# A nanobody at a tryptophan and its neighbouring loops

A tryptophan on a helix is the landmark of this site on a ParB/Sulfiredoxin domain-containing protein. A run of aspartates follows it in the sequence, and a strand leading into another helix lies nearby. The binder is a nanobody, numbered sequentially along its chain. Every structure and binding effect here is a prediction, however plausible, and none has been measured.

Target: MGKTYSVDALLDLTRNTPVVDFDLKRVTWMIDDDYDVKRMRAADISVPIIVTQLPTGEWVTLDGYHRVIKAAWQEKRKTIPAKIVTPQMLKTL

Starting nanobody: EVQLVESGGGLVQPGGSLRLSCAASGRTLSSYAMGWFRQAPGKGRELVASISRLGGFTYYPDSVEGRFTISRDNAKRMVYLQMNSLRAEDTAVYYCAARERRGDNVPYEYWGQGTQVTVSS

Folding the sequences together gives this model.
Amino acid sequence: MGKTYSVDALLDLTRNTPVVDFDLKRVTWMIDDDYDVKRMRAADISVPIIVTQLPTGEWVTLDGYHRVIKAAWQEKRKTIPAKIVTPQMLKTL
Amino acid sequence: EVQLVESGGGLVQPGGSLRLSCAASGRTLSSYAMGWFRQAPGKGRELVASISRLGGFTYYPDSVEGRFTISRDNAKRMVYLQMNSLRAEDTAVYYCAARERRGDNVPYEYWGQGTQVTVSS
Repeated sequence: MGKTYSVDALLDLTRNTPVVDFDLKRVTWMIDDDYDVKRMRAADISVPIIVTQLPTGEWVTLDGYHRVIKAAWQEKRKTIPAKIVTPQMLKTL
Repeated sequence: EVQLVESGGGLVQPGGSLRLSCAASGRTLSSYAMGWFRQAPGKGRELVASISRLGGFTYYPDSVEGRFTISRDNAKRMVYLQMNSLRAEDTAVYYCAARERRGDNVPYEYWGQGTQVTVSS
């Protein structure tokens, strides 16, 4: 199900969620053949991404796709700051 | 929308190889990024390989990297998983999956019925 969440709702939901160092390899599967290079270059990788683990096991960004691309490929990082949300938390939206 | 059918599973000895196939019908395969997942009894499903729409990027978790290779032939509407150096822990039902959307929050939306791979001596 491709439910869309607003960034403002996600920021409110995660206001008190701790920031962790997150393994970028868990989400680089999301990157496709073409991406907006200008959005990638403008991304601020110090801003925590928001991630969740789907019932099918893969991790997805809910917010931060271009930050992931920048951190992994331009900046060659192994980790990125992230806030992890659970499916239960997402049900409140 | 796309329909997916896996084939090529079977029984194989440790150290052996299998090639799984995923046949797609419906919308053109080039509209989709593709993945292979597996699920062993009593365990969660896990992504074991993915490939971008045109094949420019592939992904493998550490557990299979170097042993599994995903490929696609968009003209033939096929996705493949070459599995080498198979181990008992690779025993699972393997699923082909497709997603169309890009960016944030883009789960795989279309799934095949699965094909059983059993690695046993």

At the start, the target's tryptophan, Trp29, touches the binder's Leu47, Tyr59, Arg99 and Tyr108. The binder's CDR2 loop meets target Asp32 and Asp33, while CDR3 reaches the stretch from Thr61 to Tyr65. Each design is built on, and compared with, the best so far, called the reference.

## CDR3 along the target strand

The first design combines G103Y and N105R in CDR3, and is expected to be a much weaker binder. In the reference, Gly103 only grazes the target, while Asn105 hydrogen-bonds to the backbone of target Lys3 and pairs its own backbone with that of Thr61. The variant yields no reliable pose, and the two larger side chains cannot be judged separately.

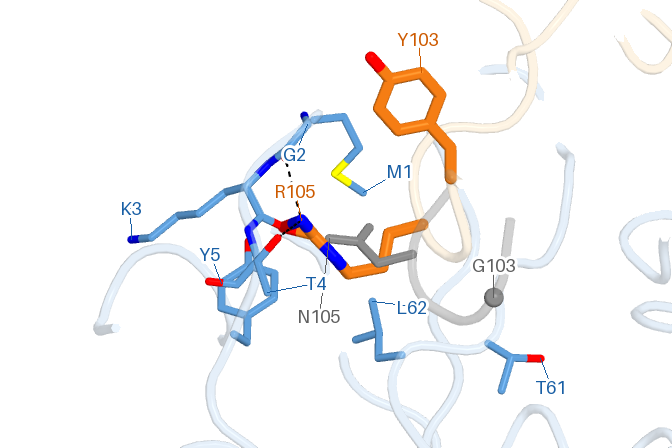
N105R and G103Y near target Lys3, Thr61 and Leu62, with old side chains in gray, new ones in orange and target residues in blue. Here and below, any dashes link polar atoms that lie close in one sampled model; some don't hold up in repeat predictions, and the text doesn't count them.

D104S is predicted to be very harmful. The binder's Asp104 lies against target Thr61, Leu62, Asp63 and Tyr65, hydrogen-bonding to Thr61 and to the backbone of Gly64 and Tyr65. With serine, the complex cannot be modelled with confidence. A short hydroxyl probably cannot stand in for a carboxylate accepting hydrogen bonds from backbone NH groups.

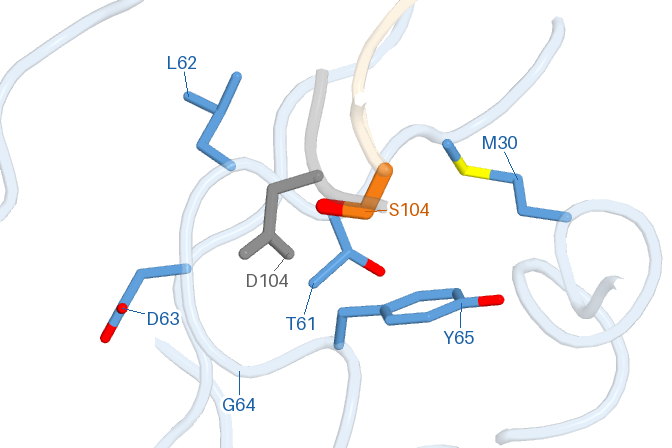
D104S beside the target stretch from Thr61 to Tyr65.

With N105I, the nanobody is expected to bind far more weakly, and its placement is uncertain. Isoleucine could in principle rest against target Leu62, as Asn105 does, but its side chain cannot hydrogen-bond to the Lys3 backbone. Its branching may also disturb the pairing with Thr61.

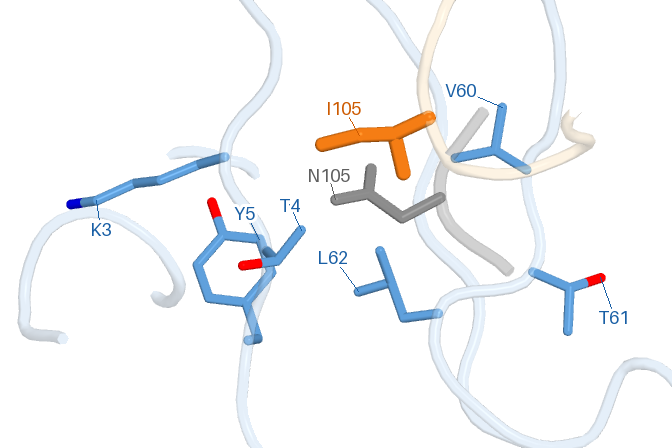
N105I with target Lys3, Tyr5, Thr61 and Leu62.

D104I is predicted to do great harm. It removes a negative charge that sits close to target Asp63, which might seem attractive, but it also removes all of the side chain's capacity for hydrogen bonding. No dependable pose emerges.

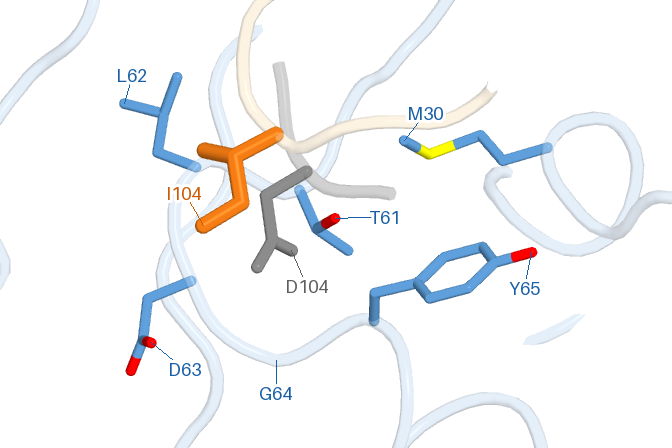
D104I laid onto the reference pose, near target Thr61, Asp63, Gly64 and Tyr65.

The D104Y design is expected to be a much weaker binder, again without a trustworthy pose. Tyrosine has a polar tip, but at the end of a long ring. With small, hydrophobic and aromatic replacements all faring badly, the site seems to need aspartate's particular reach and charge.

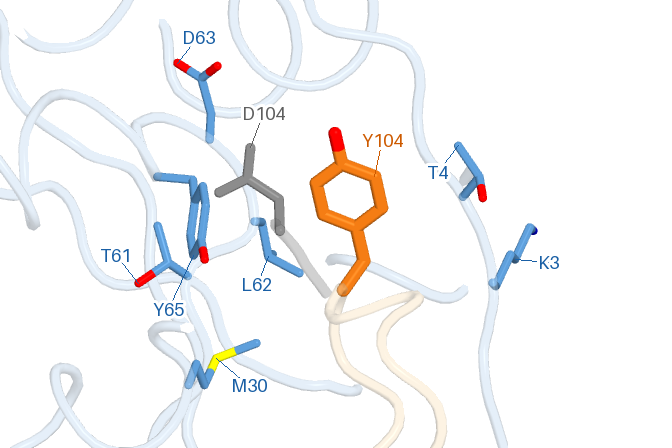
D104Y with target Met30, Thr61, Asp63 and Tyr65.

## CDR2 and the surface around Trp29

Together, F57S in CDR2 and P107F in CDR3 are predicted to be very harmful. The binder's Phe57 covers target Asp32, Asp33 and Trp73, while Pro107 brushes Met1, Leu54 and Glu58. The variant has no convincing placement, and either the lost ring or the loss of proline's stiffness could be responsible.

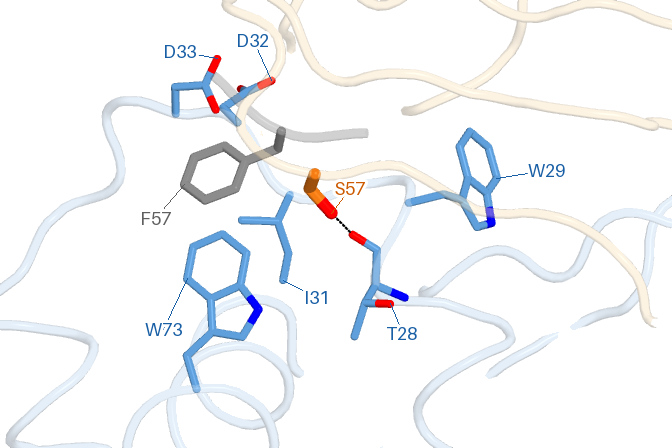
F57S near target Ile31, Asp32, Asp33 and Trp73.

Pairing Y59W in CDR2 with Y108E in CDR3 is predicted to be helpful, and this design becomes the reference. Tyr59 rests against target Lys25 and Trp29. Tryptophan keeps both contacts, extends to Thr28, and forms hydrogen bonds with Thr28 and the Lys25 backbone. Position 108 gives up its contact with Trp29, the glutamate only skimming Met1 and Gly2. The larger ring, with its NH donor, looks well suited to this surface, but the gain belongs to the pair.

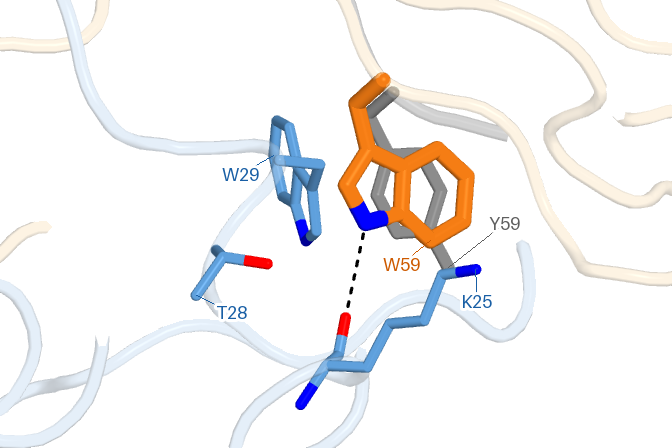
Y59W alongside target Lys25, Thr28 and Trp29.

A design carrying F57L and G103L is expected to bind much more weakly. Binder Leu57 keeps the phenylalanine's contacts with target Tyr35 and Trp73 and adds Ile31, but leaves Asp32 and Asp33. Leu103 finds no lasting partner, and the binder's Trp59 loses its hydrogen bonds. Either replacement might have unsettled the fit.

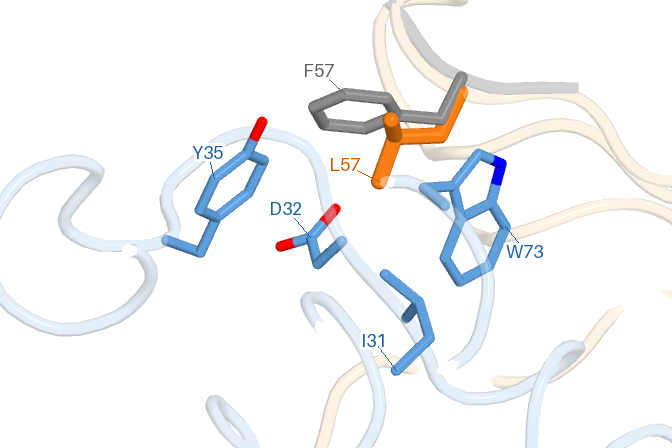
F57L near target Ile31, Asp32, Tyr35 and Trp73, with the old binder laid onto the new pose.

## The tip and return of CDR3

D104N with P107Y is predicted to be highly harmful. Asparagine is nearly aspartate's shape, yet it loses the hydrogen bonds at position 104 and makes only glancing contact. Tyr107 reaches target Met1, Met30 and the Thr61 backbone, but the pose shifts and CDR2 loses contacts with Asp32. This fits a need for the carboxylate, although the tyrosine could also drive the shift.

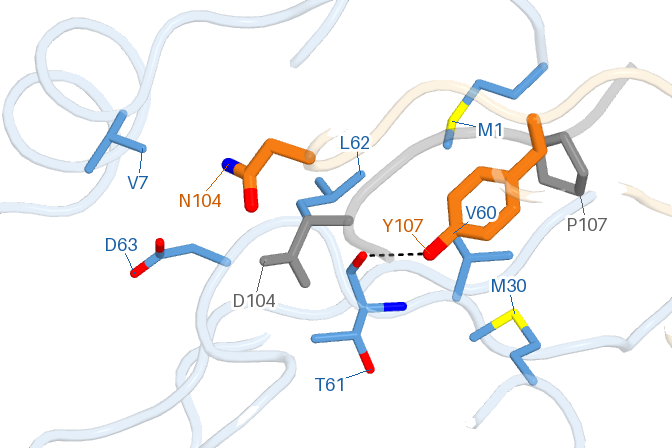
D104N and P107Y with target Met1, Met30, Val60, Thr61 and Asp63.

E108M gives what is expected to be a stronger binder, which becomes the reference and retains Trp59. Where glutamate skimmed target Met1 and Gly2, methionine lightly touches Trp29 and Glu58. Elsewhere, binder Arg45 regains contact with target Thr56, Arg99 recovers its hydrogen bond to the Met30 backbone, and Glu109 no longer sits close to the like-charged Glu58. A neutral side chain may suit this acidic neighbourhood and let the loop settle, since its own contacts explain little.

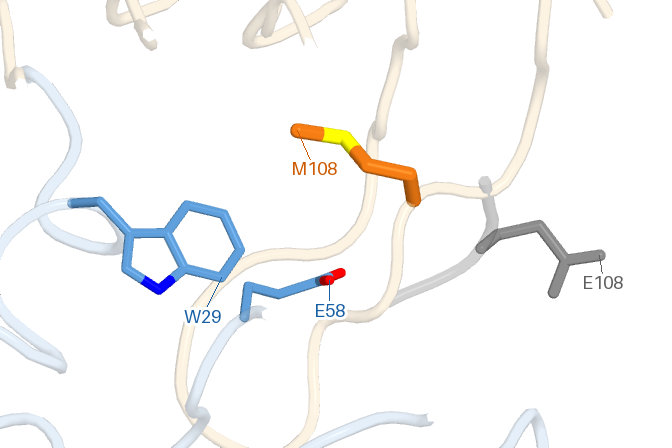
E108M near target Trp29 and Glu58, with the old binder laid onto the new pose.

On its own, G103L is predicted to be very harmful. The glycine lies lightly against target Met30, Thr61 and Tyr65, whereas leucine makes no consistent contact. Next door, binder Asp104 loses its hydrogen bond to Thr61, suggesting that the replacement distorts the loop.

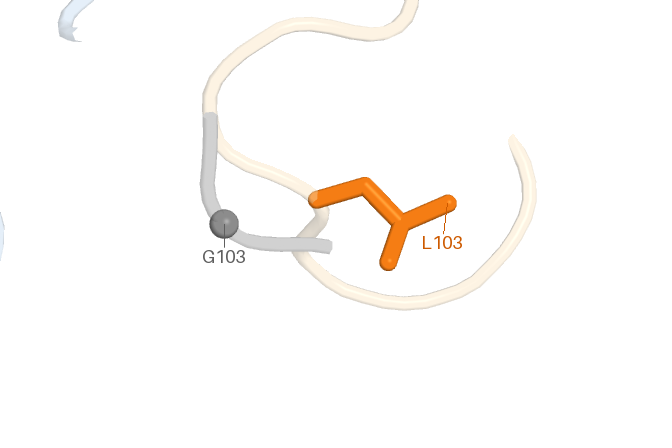
G103L with the old binder laid onto the new pose and no target residue close enough to draw.

The G103D design is expected to be a far weaker binder. Aspartate does make firmer contact with target Tyr65, but binder Asn105 loses both Leu62 and its hydrogen bond to Lys3. Since hydrophobic and charged side chains both disturb their neighbours, the loop may depend on a backbone shape that glycine adopts most easily.

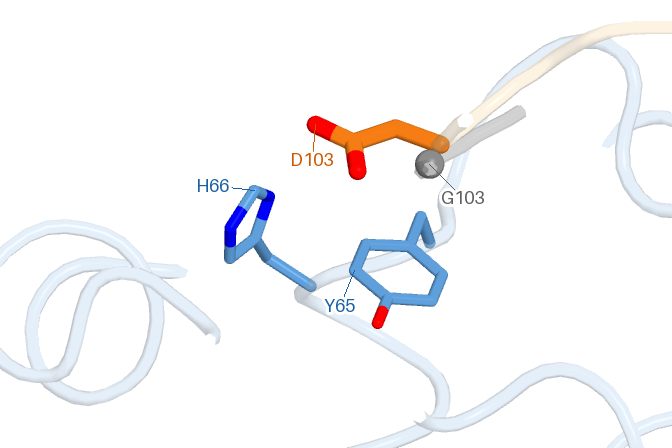
G103D beside target Tyr65 and His66.

Combining F57G and G103D is predicted to do severe harm. Without its ring, binder position 57 gives up close contact with target Ile31, Asp32 and Asp33, Asp103 has no stable partner, and the pose moves. G103D is very harmful alone, so the cost of F57G remains unclear.

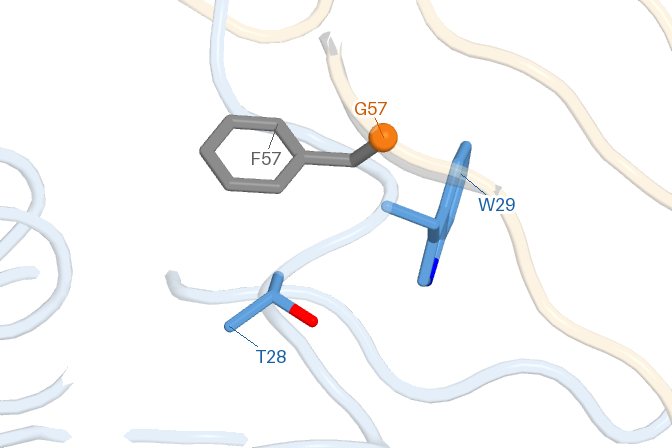
F57G near target Thr28 and Trp29, with the old binder laid onto the new pose.

V106I is expected to make a weaker binder. Valine rests on target Met30, whereas isoleucine meets Tyr5, Leu54 and Leu62 and forms a backbone hydrogen bond with Lys3. Those gains come with losses: binder Asn105 no longer bonds to Lys3, nor Arg99 to Met30. Even one extra carbon seems enough to reposition the loop.

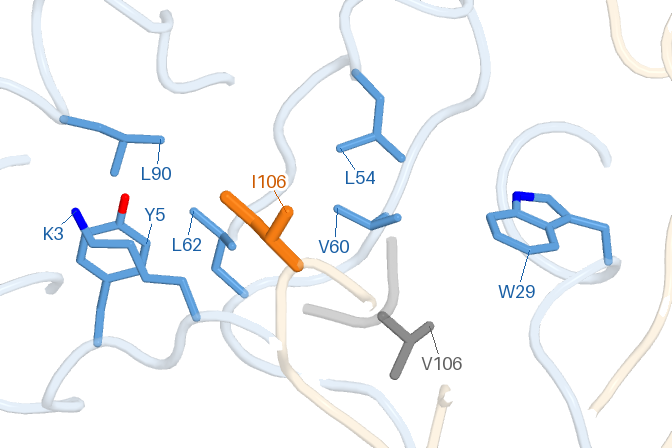
V106I among target Lys3, Tyr5, Leu54 and Leu62.

## Across the acidic loop and the strand

R53Y in CDR2 plus N105T in CDR3 is predicted to be very harmful. The binder's Arg53 forms salt bridges with target Asp32 and Asp34, which tyrosine cannot do, and threonine may be too short to reproduce the Asn105 bond to Lys3. No pose is reliable enough to show which matters more.

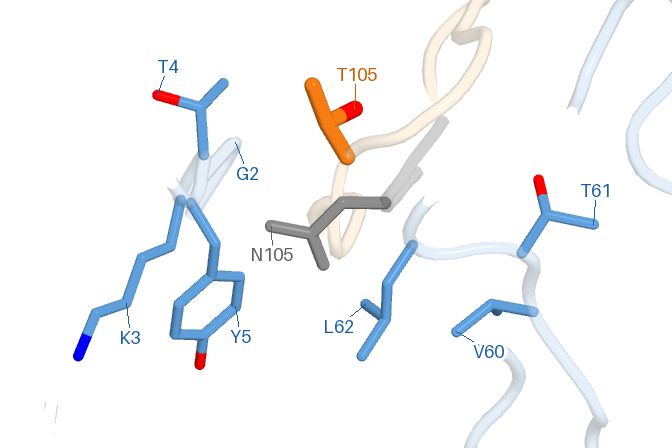
N105T with target Lys3, Tyr5, Thr61 and Leu62.

With V106F, the design is expected to bind far more weakly. The ring lies against target Gly2 instead of Met30, and the hydrogen bonds from binder Asp104 to Thr61 and from Asn105 to Lys3 disappear. As with isoleucine, added bulk appears to displace the neighbouring polar contacts.

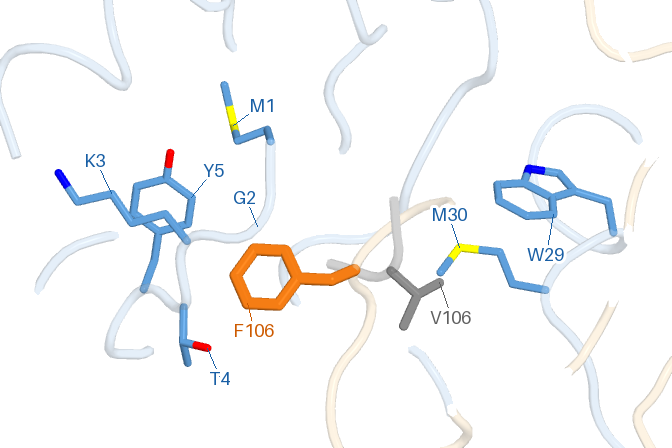
V106F near target Gly2, Lys3, Trp29 and Met30.

G55R in CDR2 is predicted to be harmful. Glycine has only slight contact with target Asp33, while arginine lies against it and adds a salt bridge and a backbone hydrogen bond. However, binder Ser52 loses contact with Asp32, and Arg53 loses its backbone hydrogen bond to that residue. The new charge pair may cost the turn its original fit.

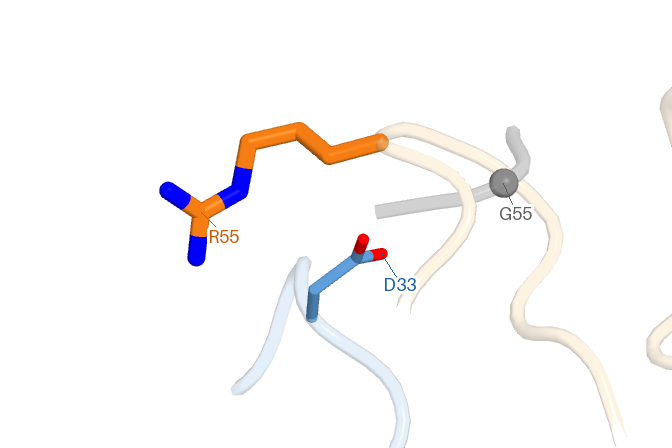
G55R beside target Asp33.

The design with W59Y and P107M is expected to be a much weaker binder. Tyrosine still touches target Lys25 and Trp29, but lacks the tryptophan's hydrogen bonds and its contact with Thr28. Met107 has a looser hold on target Met1 than proline does, and the pose shifts. This agrees with a preference for Trp59 without isolating it.

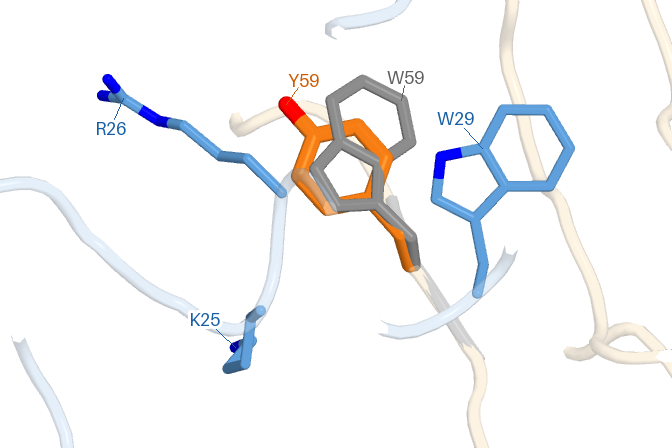
W59Y near target Lys25, Arg26 and Trp29, with the old binder laid onto the new pose.

## The whole interface

The best design carries Y59W and Y108M, the latter reached by way of glutamate. It is expected to be a much stronger binder than the starting nanobody, and its interface is modelled with confidence.

Final nanobody: EVQLVESGGGLVQPGGSLRLSCAASGRTLSSYAMGWFRQAPGKGRELVASISRLGGFTWYPDSVEGRFTISRDNAKRMVYLQMNSLRAEDTAVYYCAARERRGDNVPMEYWGQGTQVTVSS

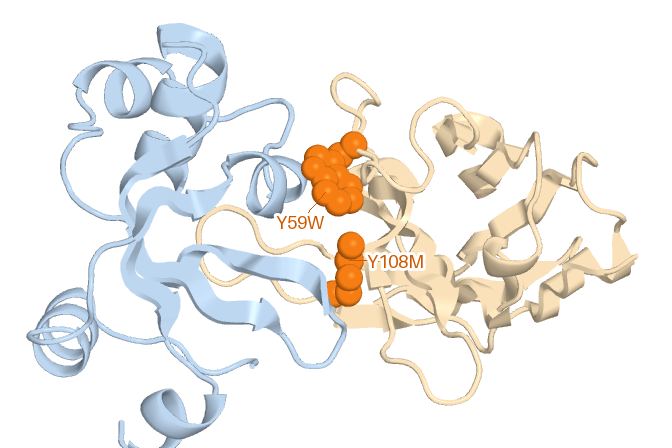
The final complex, with the target in pale blue, the binder in pale orange and the side chains that differ from the start as orange spheres.

The predictions favor keeping the tip of CDR3 intact: glycine at 103, aspartate at 104 for the target's Thr61, Gly64 and Tyr65, asparagine at 105 for the Lys3 backbone, and a compact valine at 106 against Met30. Near target Trp29, they favor neutral methionine over glutamate at binder position 108, and probably tryptophan at 59, spanning Lys25 and Thr28.

At the target's acidic loop, the favored design keeps binder Gly55 and the CDR2 backbone hydrogen bonds to Asp32 and Asp33. It also keeps Arg53 and Phe57 there, and Pro107 in CDR3, although these are only ever replaced in pairs. What the predictions discourage is replacing the glycines at 55 and 103, stripping the polar groups from 104 or 105, or enlarging 106. On this target, a new contact tends not to pay when it costs the neighbouring residues their hydrogen bonds.